The starting design was a 64-residue minibinder that laid its second and third helices against a lasso peptide biosynthesis B2 protein from Sphingomonadales.

Target sequence: MRPDRRLRNFLRRDRAERRLLIEAAARLTALRLYLGLIGAARQPRLYGRAGTPARGEEANRAIRLSPAQRRTAARIGWAIARAERALPFDVVCLPQALAARRMLGRRGIASVMFLGVELGKPIDEVGTHAWLLAGDVSVTGVRQAARYKSFASYASGGGG

Starting design: MRKERFFRIFRSLAPDLGDDEVHELARRLYDILEEDEDFDLDDDDEVKAIIKAYLRFKRQYYRR

This is the structural model for those sequences.
Amino acid sequence: MRPDRRLRNFLRRDRAERRLLIEAAARLTALRLYLGLIGAARQPRLYGRAGTPARGEEANRAIRLSPAQRRTAARIGWAIARAERALPFDVVCLPQALAARRMLGRRGIASVMFLGVELGKPIDEVGTHAWLLAGDVSVTGVRQAARYKSFASYASGGGG
Amino acid sequence: MRKERFFRIFRSLAPDLGDDEVHELARRLYDILEEDEDFDLDDDDEVKAIIKAYLRFKRQYYRR
């Protein structure tokens, strides 16, 4: 694969798509640095308003998106997934959800993040997952969410 | 007491964290779980699984 082919494909993308990819990459990188600098007790401040999964589902059901906002939310999820693959470091589910939440908030789009646990496993093998919804739009991590029991939600308003 | 037991289990699973960090994180998680009827806070195995999951999110930024 010639290296200039990837550059040509990137340059031929719609300008709005290119900007989303750059923003997603920048936010994932900044989150990696910032989360490494703050203490564990301060990390939940980035998550949103804490609540039970039931309260999160209720908050998400109340989110109403215009057709344009639905497209924007879906493109943000796409941009995070593509930027994650382009970065030279591993990006797991939580940073992806947090970056997407920030991008949605800057555009006035509310969202709800869920944290889940894989029950029925030995304590040393407990799986975890984080996913983000914006109304009926599955933004990040939703495909795998069914394998996990949610234990916390974090709602964010669109003002951000 | 259920709350005291939860904090003791949390402390034991986070030896790498300072006392103030453990207190703040444990309080935040307990406040969520106390309201939720889907989890049995008297079941030590379930409590340990949830606490481990919660703490694992803190560690995801240090993976290589």

On binder helix 2, L25 rested on target A40, A41 and P44, while E35 formed a salt bridge with target R55. On helix 3, F57 sat among target L94, L115, T128, H129, A130 and F151, and K52 paired with target D124. Binder L29, F39, I50, A53 and Y54 also gathered around target F151. All structures and binding effects described here were computed, not measured. Each variant was built on the template, meaning the best design up to that point.

The first mutation was E46L, in helix 3, where the glutamate had made no steady contact with the target. Predicted affinity rose. The leucine packed against target L119, probably adding nonpolar contact where a charged side chain had offered little. E46L became part of the template.

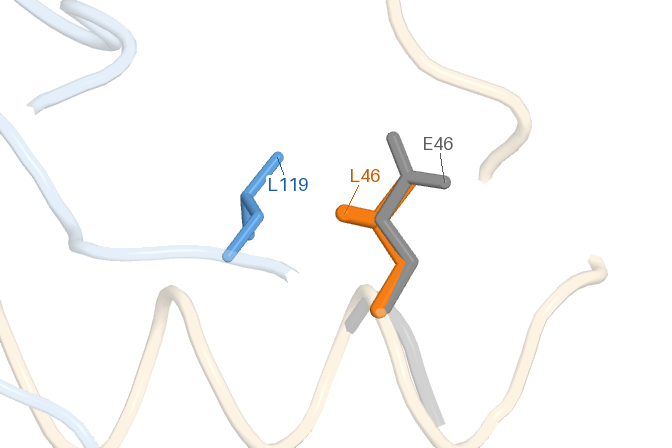
E46L beside target L119, with the old side chain in gray, the new one in orange and target residues in blue. In every panel, a dashed line is a polar contact in that particular model; the discussion ignores those that don't recur across predictions.

Y54F removed the hydroxyl from a helix 3 tyrosine that lay against target F151. This variant was a much poorer predicted binder, and no reliable complex could be modelled. The hydroxyl may have mattered, but it had no identified hydrogen bond to the target, so the contacts left the loss unexplained.

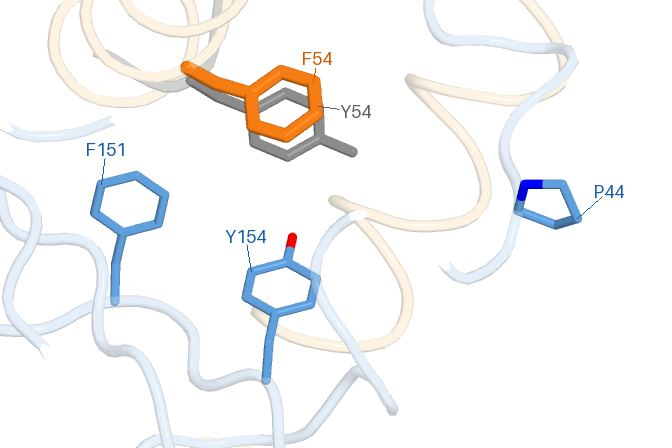
Y54F with target P44, F151 and Y154.

E24N and L25Q were made together in helix 2, where E24 had touched target A41 and L25 had covered target A40, A41 and P44. Predicted affinity fell. Neither new amide held a steady contact, suggesting that this small nonpolar patch suited polar replacements poorly.

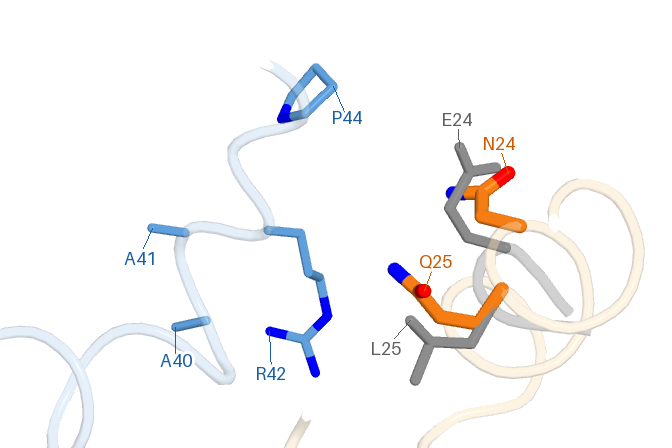
E24N and L25Q near target A40, A41, R42 and P44.

Y54K and F57L replaced two helix 3 aromatics, the tyrosine on target F151 and the phenylalanine nestled between target L94 and F151. The pair was expected to reduce affinity greatly. K54 hydrogen-bonded to target Y154, but L57 kept only target L94, and several other contacts disappeared. The new bond apparently could not make up for the lost ring packing.

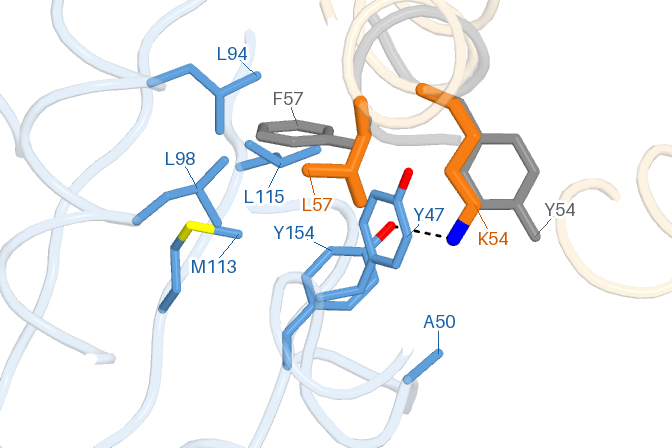
Y54K and F57L with target L94, L115 and Y154, the old binder overlaid on the new pose.

The next variant combined F39I with A53I. Binder F39, in a loop, had leaned on target K149 and F151, while A53 in helix 3 had fitted against target V117, T128 and F151. Predicted affinity fell steeply, and the binder's placement became uncertain. A branched side chain may have crowded position 53, though losing the F39 ring could also have been responsible.

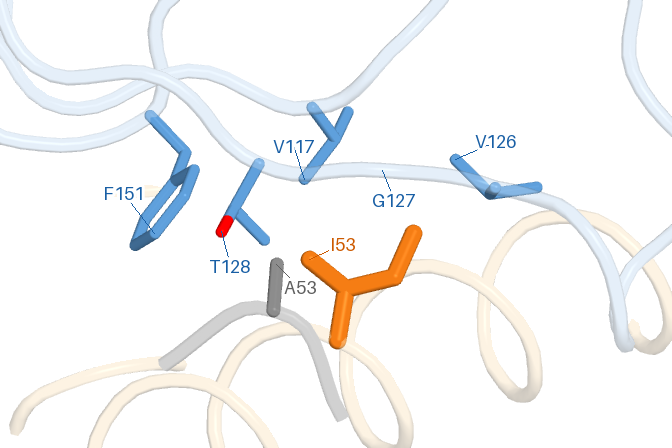
A53I with target V117, T128 and F151.

Y62L changed a tyrosine near the end of helix 3 that only grazed target G36. Predicted affinity stayed about the same, and the template was kept. The leucine made no steady contact, consistent with a peripheral position. The salt bridge from binder K52 to target D124 also vanished, hinting that it was dispensable.

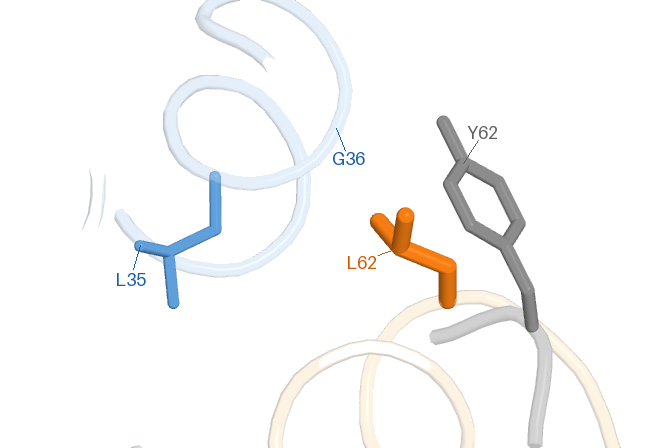
Y62L near target L35 and G36.

E35Q was paired with Q60M. In helix 2, E35 had packed on target T52 and formed the salt bridge with target R55; in helix 3, Q60 had brushed target V92 and L94. The result was a far poorer predicted binder. Neither replacement engaged the target steadily. Glutamine resembles glutamate in shape but lacks its charge, so the broken salt bridge was a plausible cause, although Q60M was not tested alone.

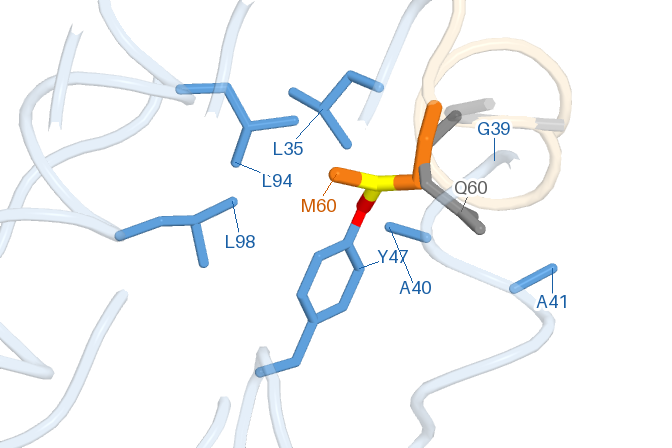
Q60M with target L35, Y47 and L94, the old binder superimposed on the new pose.

L25I and E35Y altered the helix 2 residues facing target A40, A41 and P44 and target T52 and R55, respectively. Together they were expected to reduce affinity sharply. I25 kept the alanines but lost target P44, and Y35 only skimmed target T52. A new contact between binder Y62 and target G39 evidently did not offset the thinner packing and missing salt bridge.

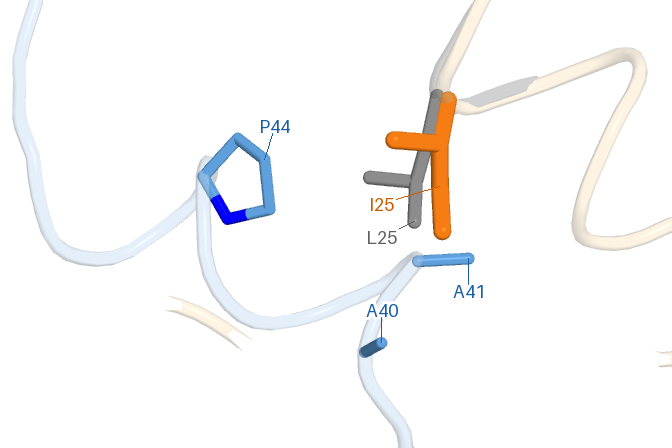
L25I with target A40, A41 and P44.

E21L and A53F came next. E21 in helix 2 had initially hydrogen-bonded to the backbone of target A40, and A53 had sat close against target V117, T128 and F151. Predicted affinity fell a long way, with no trustworthy binding arrangement. Leucine's side chain cannot form that hydrogen bond, and a phenyl ring may not have fitted where a methyl group had been.

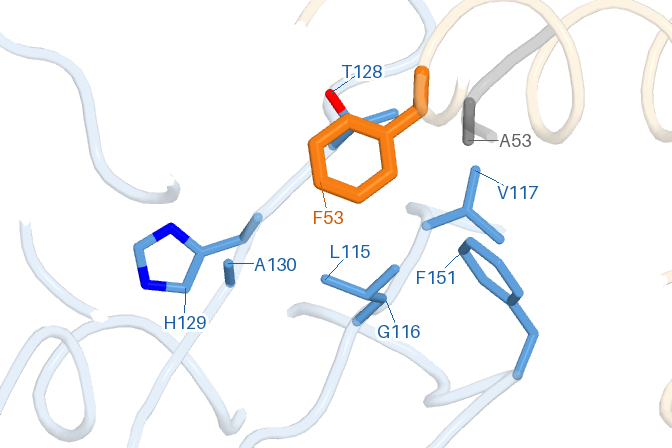
A53F with target V117, T128, A130 and F151.

F57M was tested alone, exchanging the ring between target L94 and F151 for a flexible nonpolar chain. It gave a much poorer predicted binder. Methionine still reached target L94, L115, T128, H129 and A130, but lost target F151. The site seemed to need more than hydrophobicity, perhaps a flat ring that could meet the target's own.

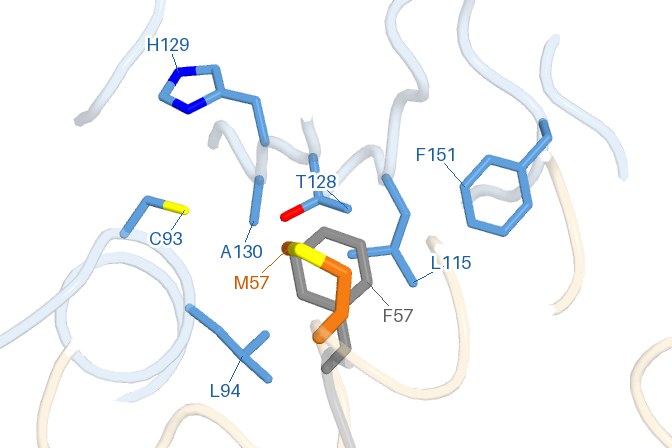
F57M with target L94, L115, T128, A130 and F151.

R28I replaced a helix 2 arginine that packed on target P44 and hydrogen-bonded to the backbone of target A41, while lying near the like-charged target R45. Predicted affinity fell sharply. Isoleucine made no steady contact. The arginine's reach and hydrogen bonding were probably worth more than any relief from charge repulsion.

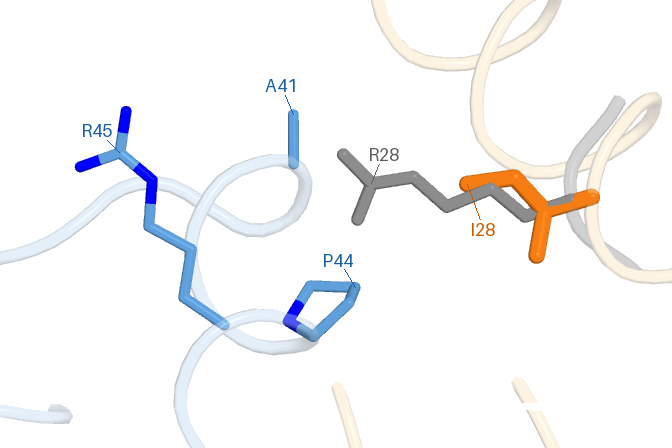
R28I with target A41, P44 and R45.

L25K and Q60E put charges in place of the leucine on target A40, A41 and P44 and the glutamine at the edge of target V92 and L94. This variant was a poorer predicted binder. E60 packed on target V92, but K25 had no steady partner, and binder E24 and R28 lost their packing too. As with L25Q, a polar side chain appeared ill suited to that patch.

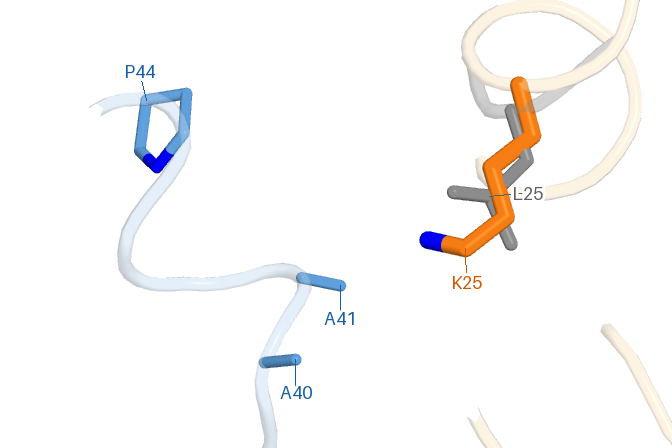
L25K with target A40, A41 and P44.

F57W enlarged the helix 3 ring enclosed by target L94, L115, A130, F151 and their neighbors. The mutation was expected to reduce affinity severely, and the complex could not be modelled with confidence. Tryptophan may have been too bulky. Taken with the methionine and leucine variants, this suggested a site closely matched to phenylalanine.

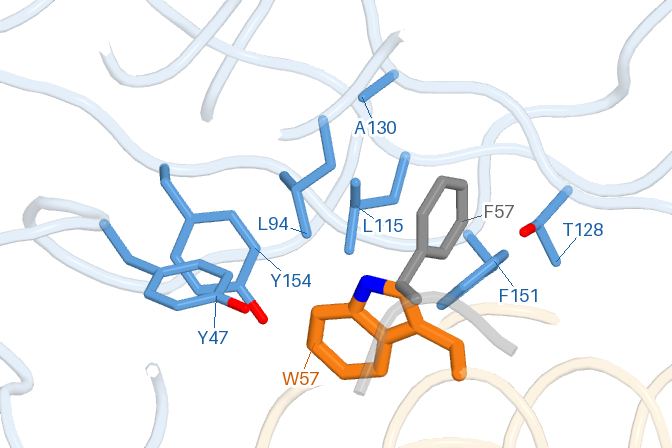
F57W with target L94, L115, A130 and F151.

L17I, at a loop residue that just reached target A40, was combined with A53N, at the alanine facing target V117, T128 and F151. The variant was a far poorer predicted binder, without a dependable pose. Every larger residue tried at position 53, polar or not, had now accompanied this result. That pointed to limited room, though each had come with a second mutation.

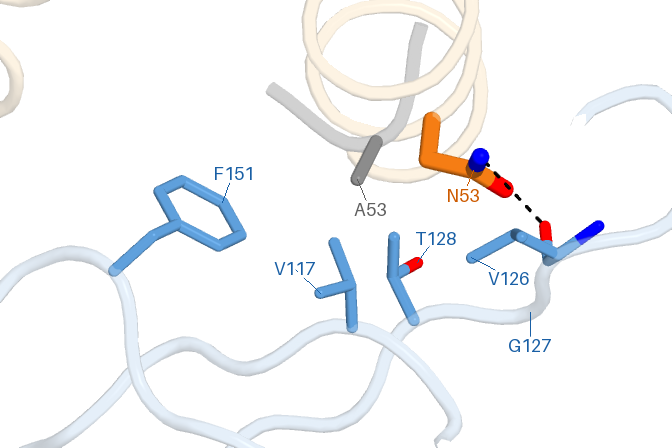
A53N with target V117, T128 and F151.

I50M swapped a branched helix 3 residue resting on target F151 for a longer, unbranched one. Predicted affinity fell heavily, and the binder's position was left in doubt. Isoleucine's compact shape may have supported the cluster around target F151, but there were no reliable new contacts to confirm this.

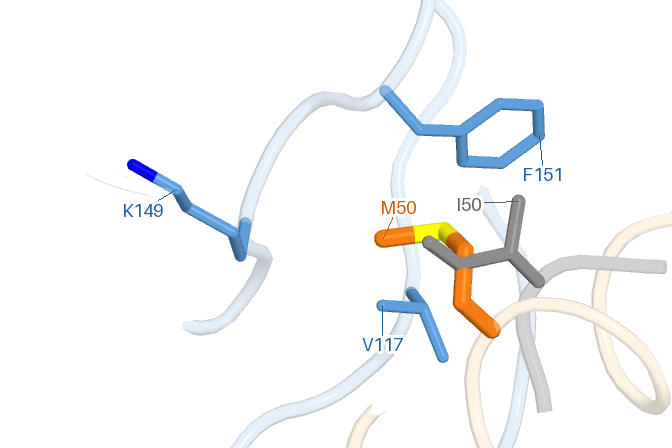
I50M with target V117, K149 and F151.

R56Y changed the helix 3 arginine that packed on target T128 and hydrogen-bonded to the backbone of target V126. A large fall in predicted affinity followed. Tyrosine preserved the packing but not the hydrogen bond, and binder L25 slipped off target A40. The target's loop probably favored a long, flexible donor able to reach its backbone.

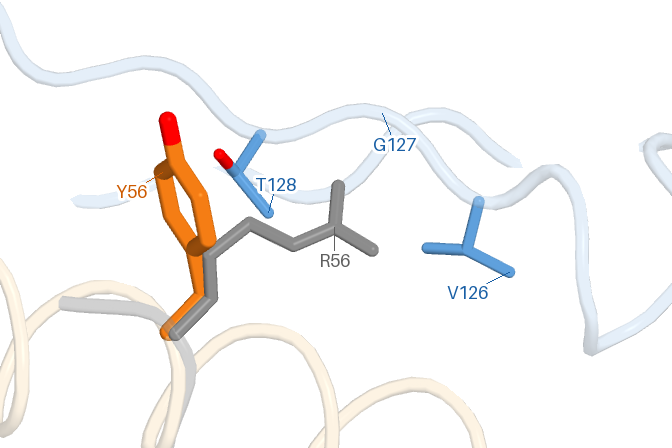
R56Y with target V126, G127 and T128.

K58V and Y61F were introduced together in helix 3. In the template, K58 had packed on target A40, P44 and Y47, with hydrogen bonds to target Q43 and Y47. Y61 had touched target R32 and L35 and hydrogen-bonded to the backbone of that arginine. The variant was a better predicted binder. V58 packed on target A40, Q43 and P44, and F61 on target L35 and P95. These largely nonpolar surfaces may have gained more from hydrophobic partners than they lost in hydrogen bonds, though neither mutation could be credited individually. Both joined the template.

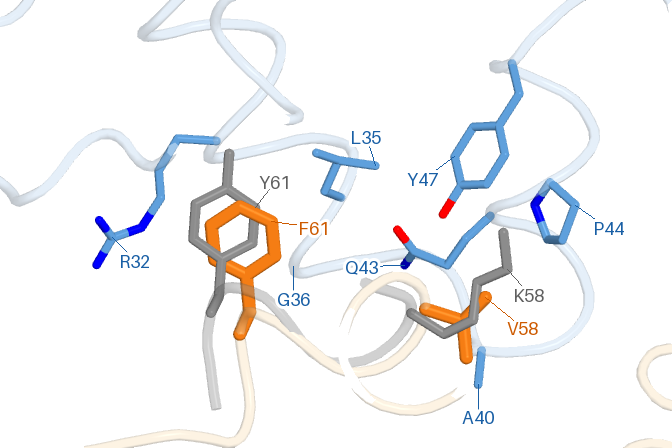
K58V and Y61F with target R32, L35, A40, Q43, P44 and Y47.

Q60H and F61L were then made on this template, where Q60 lay on target V92 and L94, and F61 on target L35 and P95. Predicted affinity was essentially unchanged, so the template stood. Neither new residue kept a steady contact. The contacts did not explain this tolerance, although the end of helix 3 may have mattered less than its middle.

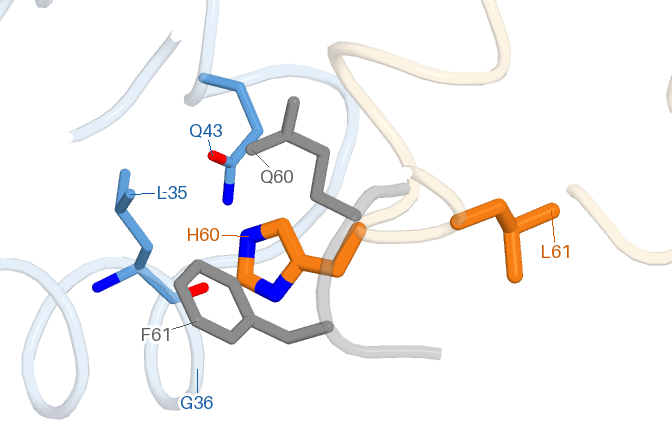
Q60H and F61L near target L35, G36 and Q43, with the old binder overlaid on the new pose.

The best design overall carried E46L, K58V and Y61F and was a far better predicted binder than the start. Its interface was modelled with confidence, although the contact between binder L46 and target L119 no longer appeared.

Final design: MRKERFFRIFRSLAPDLGDDEVHELARRLYDILEEDEDFDLDDDDLVKAIIKAYLRFVRQFYRR

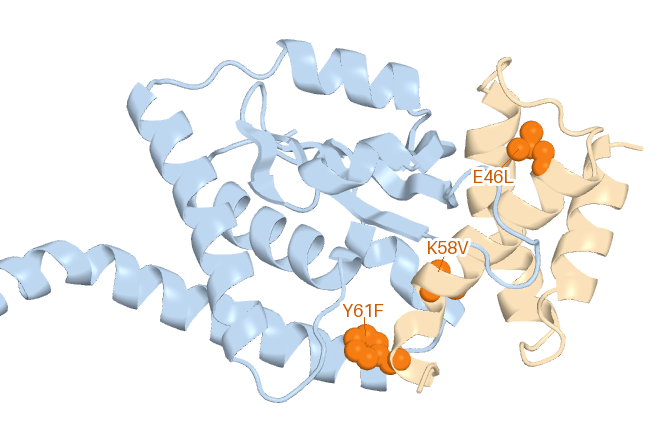
The final complex, with the target in pale blue, the binder in pale orange and side chains that differ from the start as orange spheres.

For this target, the predictions favored a closely fitted nonpolar core around target F151: phenylalanine at binder position 57, tyrosine at 54, isoleucine at 50 and probably a small residue at 53. The patch around target A40 and P44 appeared to prefer leucine at binder position 25. Leucine at 46 helped, as did valine at 58 combined with phenylalanine at 61, while positions 60 to 62 tolerated some change.

Around that core, the predictions favored binder arginines at 28 and 56, able to reach the target backbone, and probably a glutamate at 35 opposite target R55. The changes to avoid were polar residues at binder position 25, added bulk at 53, loss of those arginines or that glutamate, and even conservative swaps at 50, 54 and 57.